Scientist: The target is an archaeal PHP domain-containing protein, and the starting design is a 73-residue minibinder.

Target sequence: MRARGLGAEIIVVHGETIVEPVIPGTNHVAVSCPEVDILAHPGLITVDDAELARENGVTLELSARKGHCLGNGHVAGVAREVGVPVVIDTDTHAPGDLLDYDMARRVGLGAGLDESEVEEALVKNPRKLLKGNGII

Starting binder: MTVIIVVTKKGNDYEILIFYENDDGEVFQPARLYLENVSDEEVLKKVQEFIEEIFKLYGDKVKEVKIFLFKID

This is the structural model for those sequences.
Amino acid sequence: MRARGLGAEIIVVHGETIVEPVIPGTNHVAVSCPEVDILAHPGLITVDDAELARENGVTLELSARKGHCLGNGHVAGVAREVGVPVVIDTDTHAPGDLLDYDMARRVGLGAGLDESEVEEALVKNPRKLLKGNGII
Amino acid sequence: MTVIIVVTKKGNDYEILIFYENDDGEVFQPARLYLENVSDEEVLKKVQEFIEEIFKLYGDKVKEVKIFLFKID
Repeated sequence: MRARGLGAEIIVVHGETIVEPVIPGTNHVAVSCPEVDILAHPGLITVDDAELARENGVTLELSARKGHCLGNGHVAGVAREVGVPVVIDTDTHAPGDLLDYDMARRVGLGAGLDESEVEEALVKNPRKLLKGNGII
Repeated sequence: MTVIIVVTKKGNDYEILIFYENDDGEVFQPARLYLENVSDEEVLKKVQEFIEEIFKLYGDKVKEVKIFLFKID
């Protein structure tokens, strides 16, 4: 195992998913902090908060997780409107839930992304995140 | 492909992100795990479970596994 420090960590804040109680204002606080890398499952994120996310370099998550995925269409629509990057993954504790590319692609298309936007979310934005943090 | 696992400890909680980097430098993100109130040993066991499944799925296409460990207070 190898450890890296000095800003290489990936900081995730768990957003205001529509299927769980999350403290109101969590999305706003997260996107106001440039140290945050990913705002996970942000539910009904506002356009204003998505604009802050873009300004502060915070990426939004489209989740394959049952329940959280119910907000994906809204997140994708707002992300397209303001130009904030998204990533697609699953939120899970079970190794059997690992996404393959084809399933992740279908999640993105189901959220309303087109093929080009899916490509950005699946393989471009994760690369940008890792390069930006110095992990690759 | 290279499997990249980024583990960040936040108090007694862990955020774990898993990525696959291919030879062309594309990076795919299959999963994110959040583990609450767990020991370091429990986290290592969970990470091992995911690595084992990845090897089961991809076999010798996995050329390298890189694990990054961070702590924030």

Where do they meet?

Colleague: The site includes the target's loop from His93 to Asp100, a polar patch around His14, Glu61 and Asp91, and hydrophobic surface at Ile10, Pro126 and Leu130. The binder covers it with strands and a helix. All the structures and binding outcomes here are computed, and none is measured. Each variant is compared with the baseline, the best design so far.

Scientist: What does E53Q do in the binder's helix?

Colleague: It ranks about the same. Glutamine lies against target Pro95 and Leu98 just as glutamate does, so the charge seems to matter little.

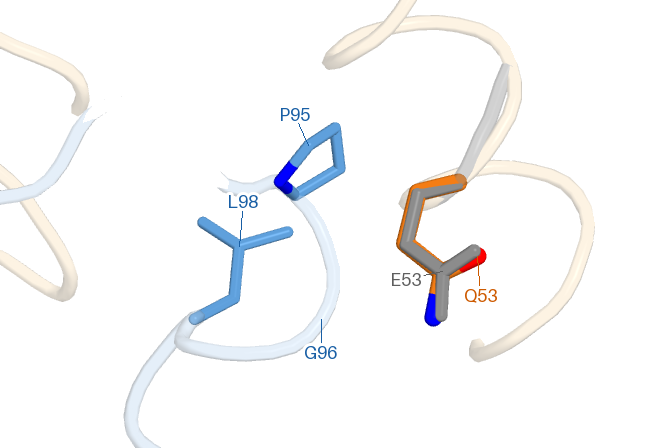
E53Q beside target Pro95 and Leu98, with the old side chain gray, the new one orange and target residues blue. The close-ups each come from a single predicted structure, whose polar contacts are dashed; only those that persist from model to model count as bonds in the text.

Scientist: And F50W, in the same helix?

Colleague: That ranks far lower. Phe50 rests on target Thr92, His93, Ala94, Pro95 and Leu98. Tryptophan keeps all but His93, which binder Tyr34 and Leu35 also lose. The larger ring probably disturbs the fit along this loop.

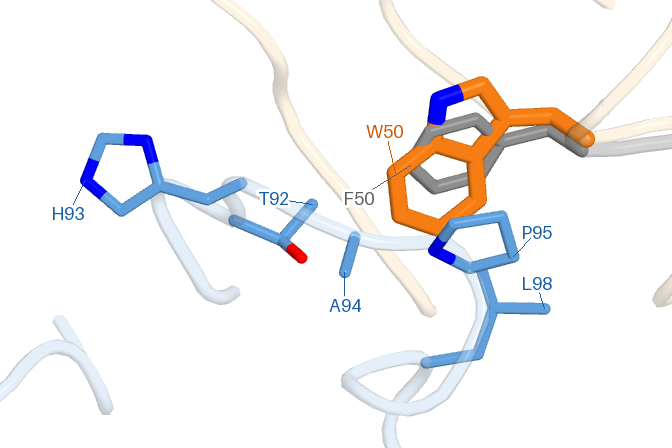
F50W with target Thr92 through Pro95 and Leu98.

Scientist: How about E26R+V27F, in the third strand?

Colleague: The pair ranks lower. Arg26 turns a like-charge encounter with target Glu119 into a salt bridge and hydrogen-bonds to target Tyr101. Phe27 gains target Val123 and Ile136 but loses Pro126, as does binder Gln29. Its bulk may outweigh the better charge match, though neither swap is isolated.

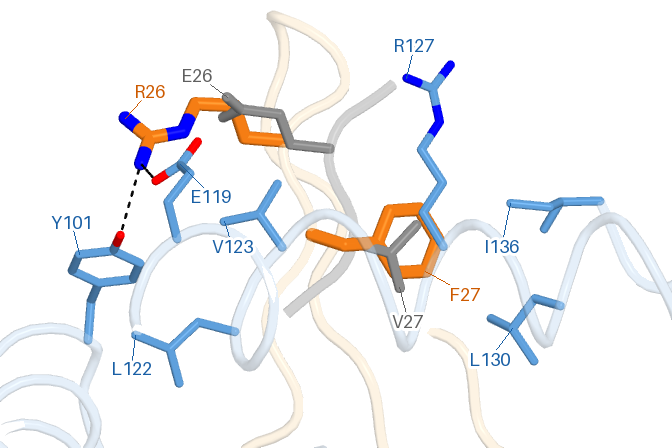
E26R+V27F among target Tyr101, Glu119, Val123 and Ile136.

Scientist: Back in the helix, what happens with I54L?

Colleague: It ranks far lower. Both side chains touch target Leu98, so the contacts don't explain the drop. Leucine's different branching may fit less well.

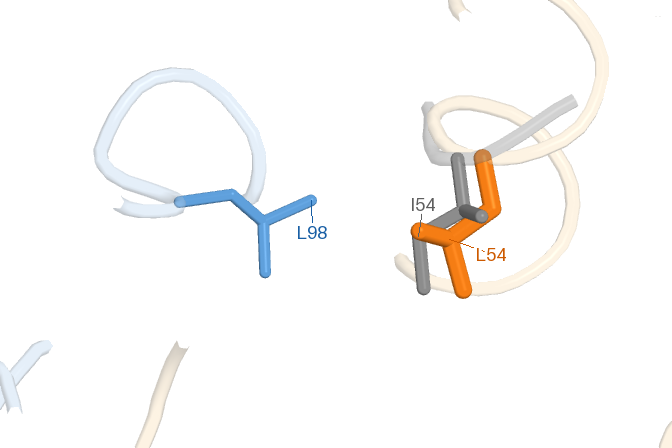
I54L next to target Leu98.

Scientist: What about E21R+L33F, in the second and fourth strands?

Colleague: This variant ranks lower. The original residues only graze the target, whereas Arg21 settles against its Ile136 and Phe33 against its Thr92 and His93. However, binder Arg32 loses a backbone hydrogen bond to Thr92, and binder Phe50 loses its contact there too. The added packing may displace something more useful.

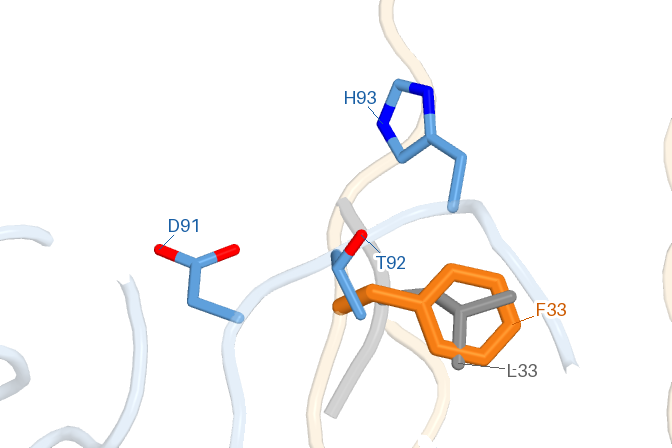
L33F near target Asp91, Thr92 and His93.

Scientist: Where does F50L+I72V land?

Colleague: Lower than the baseline. In the fifth strand, Val72 preserves isoleucine's contact with target Glu9. Leu50, though, gives up the ring's broad coverage of the target loop and merely brushes Leu98. That is the likelier cause, although the swaps come together.

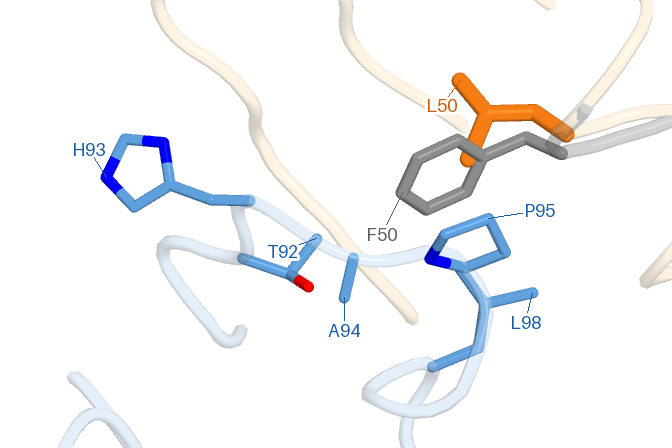
F50L alongside target Thr92 through Pro95 and Leu98.

Scientist: And the helix swap L44M?

Colleague: The ranking is essentially unchanged. Neither leucine nor methionine makes lasting contact with the target here.

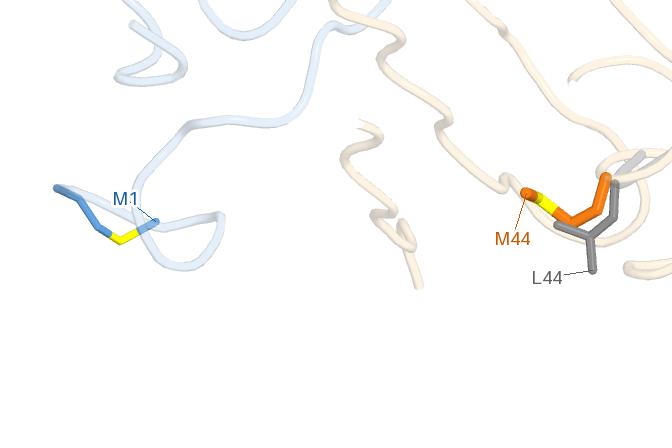
L44M with target Met1.

Scientist: What comes of Y20K, in the second strand?

Colleague: A far lower rank. Tyr20 only skims target Leu98, but lysine has no stable target contact, and binder Ile54 loses Leu98 as well. The aromatic ring may support the binder's own packing in a way a flexible, charged chain cannot.

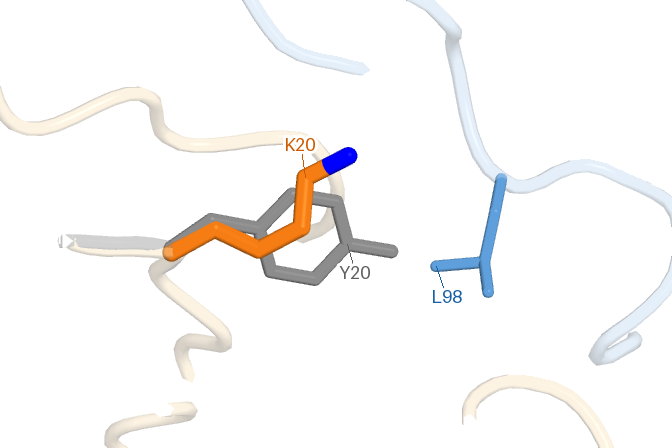
Y20K and target Leu98.

Scientist: How does A31P fare in the fourth strand?

Colleague: It ranks far lower. Ala31 lightly touches target Asp89, Thr90, Thr92 and Leu98. With proline those contacts fade and the binder sits differently. Proline restricts the backbone and lacks an amide hydrogen, which could upset the backbone pairing of neighboring Pro30 and Arg32 with the target.

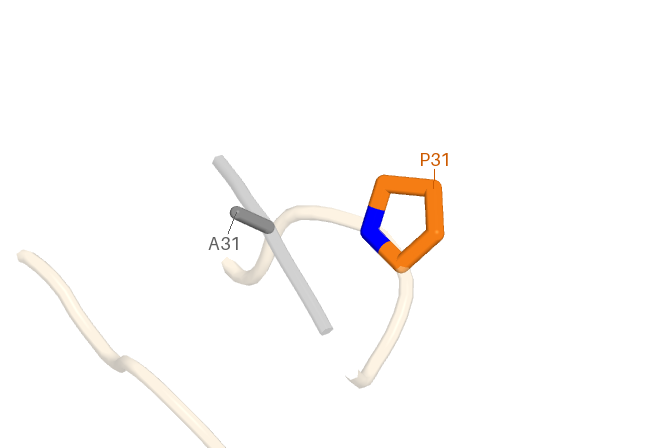
A31P, with the old binder laid onto the new pose.

Scientist: And K10T+F70A, in the first and fifth strands?

Colleague: Together they rank level with the baseline. Thr10 drops lysine's hydrogen bond to the backbone of target Val12, while Ala70 keeps target Glu9 but loses Gly5 and Ala8. Neighbors may compensate: binder Thr8 now hydrogen-bonds to the backbone of target Ile10, and binder Phe68 reaches Ala8.

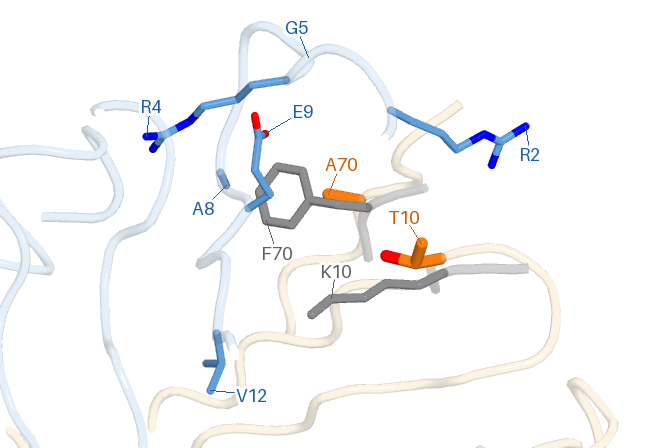
K10T+F70A with target Gly5, Ala8, Glu9 and Val12.

Scientist: What does the combination A31P+F50L give?

Colleague: It ranks lower. The pose changes, and neither new residue maintains contact with the target, so the packing around its Thr92 and Leu98 is lost at both positions. The contacts don't say why the drop is smaller than with A31P alone.

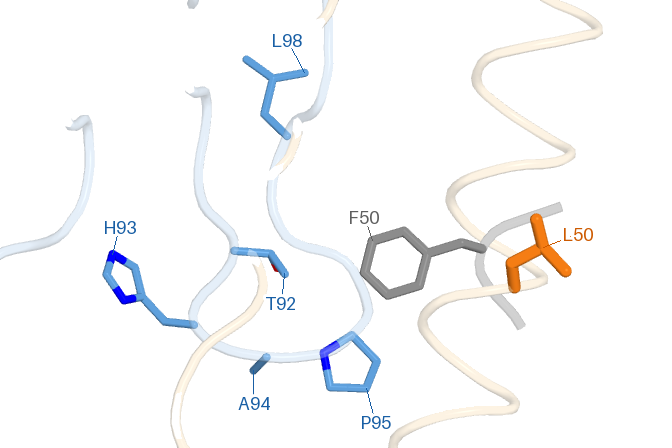
F50L with target Thr92, His93, Ala94, Pro95 and Leu98.

Scientist: And F50E?

Colleague: Far lower in rank. No reliable bound arrangement emerges, so there are no new contacts to interpret. Presumably a charged carboxylate is a poor substitute for a ring lying on target Pro95 and Leu98.

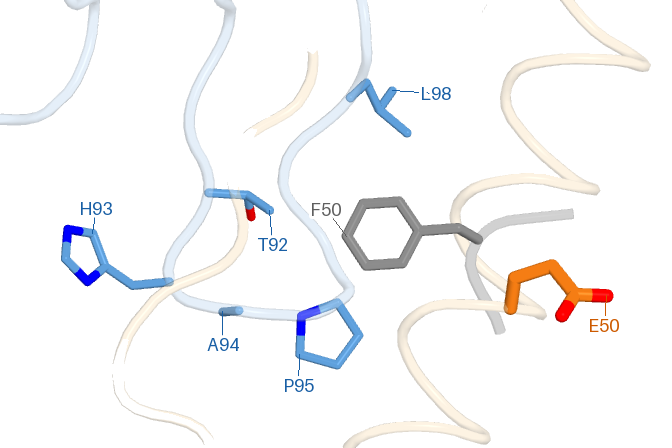
F50E shown with target Thr92 through Pro95 and Leu98.

Scientist: How does A31Y compare?

Colleague: It also ranks far lower, and the binder's placement is uncertain. Alanine already grazes the target around Thr90 and Thr92, suggesting little room for tyrosine.

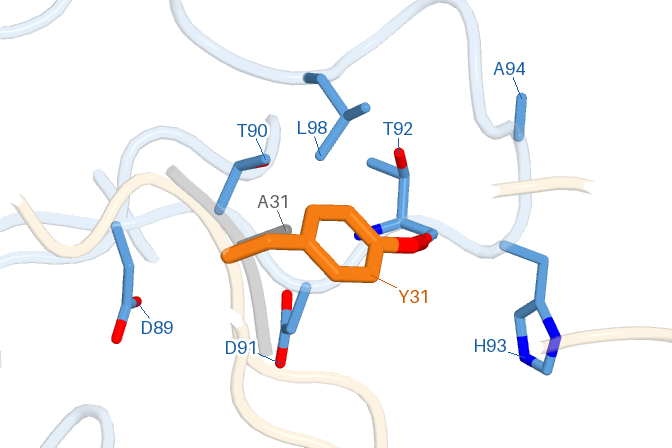
A31Y with target Asp89 through Ala94 and Leu98.

Scientist: What about L44I?

Colleague: The rank hardly moves. Isoleucine, like leucine and methionine, forms no persistent target contact, so this helix position seems to tolerate similar hydrophobic residues.

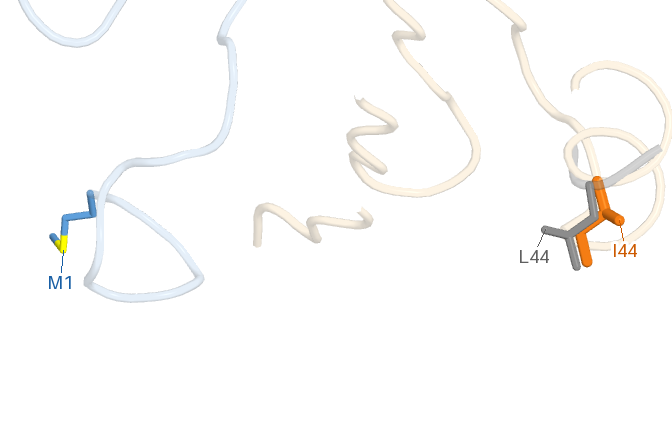
L44I with target Met1.

Scientist: And R32Q+K46R, in the fourth strand and the helix?

Colleague: That variant ranks lower. Arg46 retains lysine's hydrogen bond to the backbone of target His93. Gln32 still bonds to target Thr92 through its backbone, but loses arginine's salt bridges to target Glu61 and Asp91 and hydrogen bonds to His14 and Thr90. A shorter, neutral side chain probably serves this acidic patch poorly, though the swap isn't isolated.

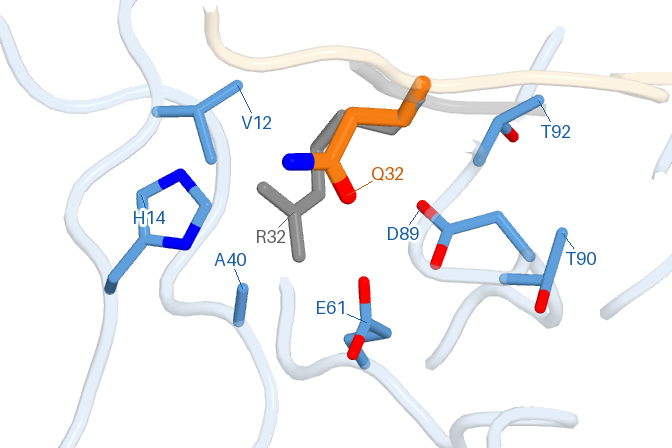
R32Q among target His14, Glu61, Thr90 and Thr92.

Scientist: Further along that strand, what does L35M do?

Colleague: It ranks about even. Methionine lets go of leucine's contact with target His93, which suggests that contact is dispensable.

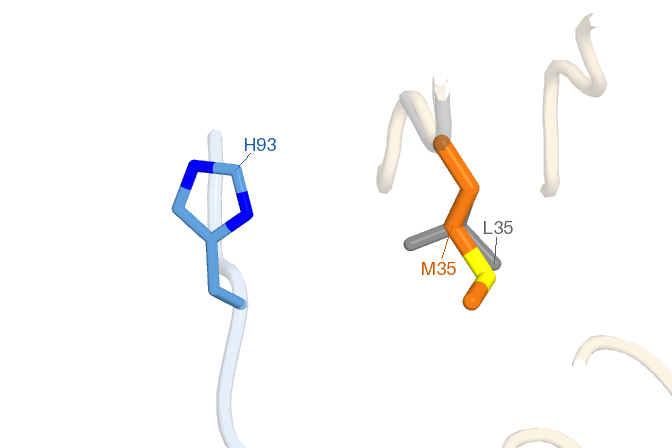
L35M and target His93.

Scientist: How about L17M+A31Y?

Colleague: The pair ranks far lower. In the second strand, Met17 keeps target Ile10 and adds Ile38. Tyr31 presses on target Thr90 and Thr92, but binder Arg32 and Tyr34 lose backbone hydrogen bonds to the target, and binder Pro30 loses target Leu98. Given the result for A31Y alone, tyrosine is probably prying this stretch away.

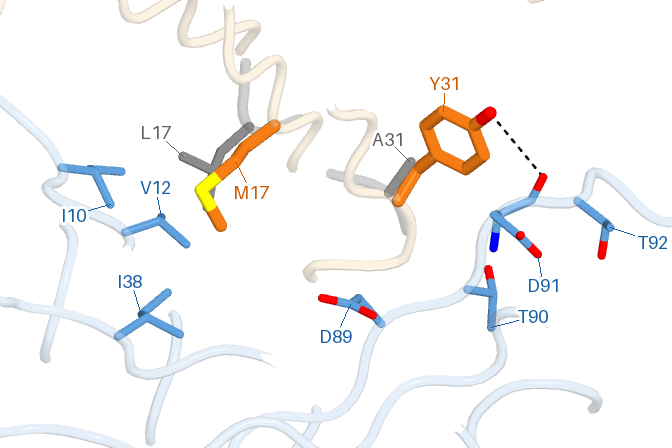
L17M+A31Y with target Ile10, Ile38, Thr90 and Thr92.

Scientist: What happens with L57R, in the helix?

Colleague: It ranks higher and replaces the starting design as the baseline. Leucine only brushes target Leu98, whereas arginine hydrogen-bonds to the backbone of target Gly96 and Leu98. Its long reach and hydrogen-bond donors likely suit the loop's carbonyl oxygens.

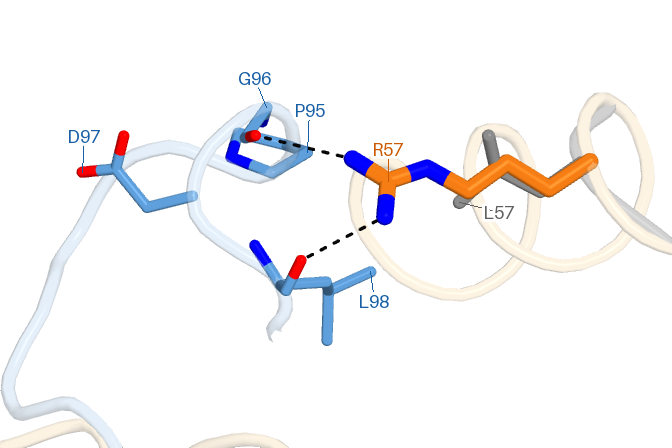
L57R beside target Pro95, Gly96, Asp97 and Leu98.

Scientist: And E26S+F70S, on top of L57R?

Colleague: This ranks higher, and both swaps are kept. Ser26 still touches target Val123 but removes the negative charge near target Glu119, plausibly easing repulsion. Ser70 keeps target Glu9 and cedes target Ala8 to binder Phe68, while binder Thr8 gains a hydrogen bond to the backbone of target Ile10. Similar shifts accompany K10T+F70A with no gain, which hints at position 26, but neither serine can be credited alone.

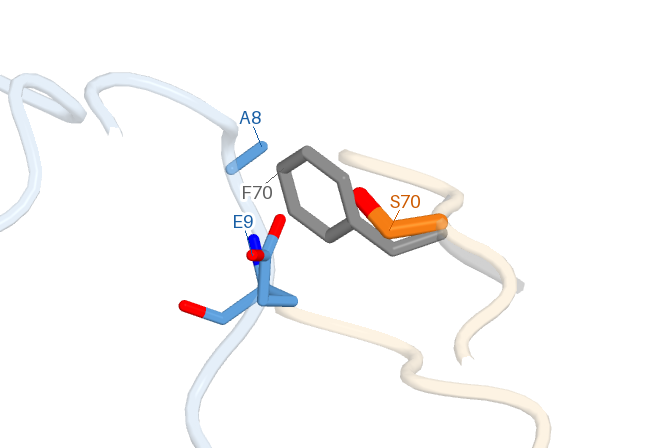
F70S beside target Ala8 and Glu9.

Scientist: Which design is best overall?

Colleague: The one carrying E26S+L57R+F70S. It ranks far higher than the start, and its interface is predicted with confidence.

Final binder: MTVIIVVTKKGNDYEILIFYENDDGSVFQPARLYLENVSDEEVLKKVQEFIEEIFKRYGDKVKEVKIFLSKID

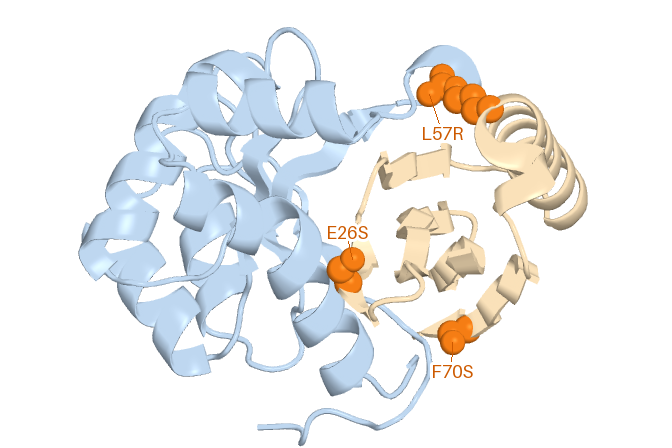
The final complex, with the target pale blue, the binder pale orange and side chains that differ from the start as orange spheres.

Scientist: So what does this target want from a binder?

Colleague: The predictions favor a closely fitted central stretch, with binder Pro30, Arg32 and Tyr34 making backbone hydrogen bonds and a small alanine at 31. Arginine at 32 matches target Glu61 and Asp91. Against the target loop around Leu98, they favor phenylalanine at 50, isoleucine at 54 and arginine at 57 to reach the backbone, with Tyr20 apparently in support. Binder Leu17, Phe19, Val27 and Phe28 supply further hydrophobic packing, and small, neutral serines at 26 and 70 are favored as a pair. Positions 35, 44 and 53 tolerate the conservative swaps tried.

The predictions argue against proline or tyrosine at 31, lysine at 20, leucine at 54, and changing the size or charge of Phe50. They also disfavor extra bulk that gains contacts at the expense of the central backbone hydrogen bonds.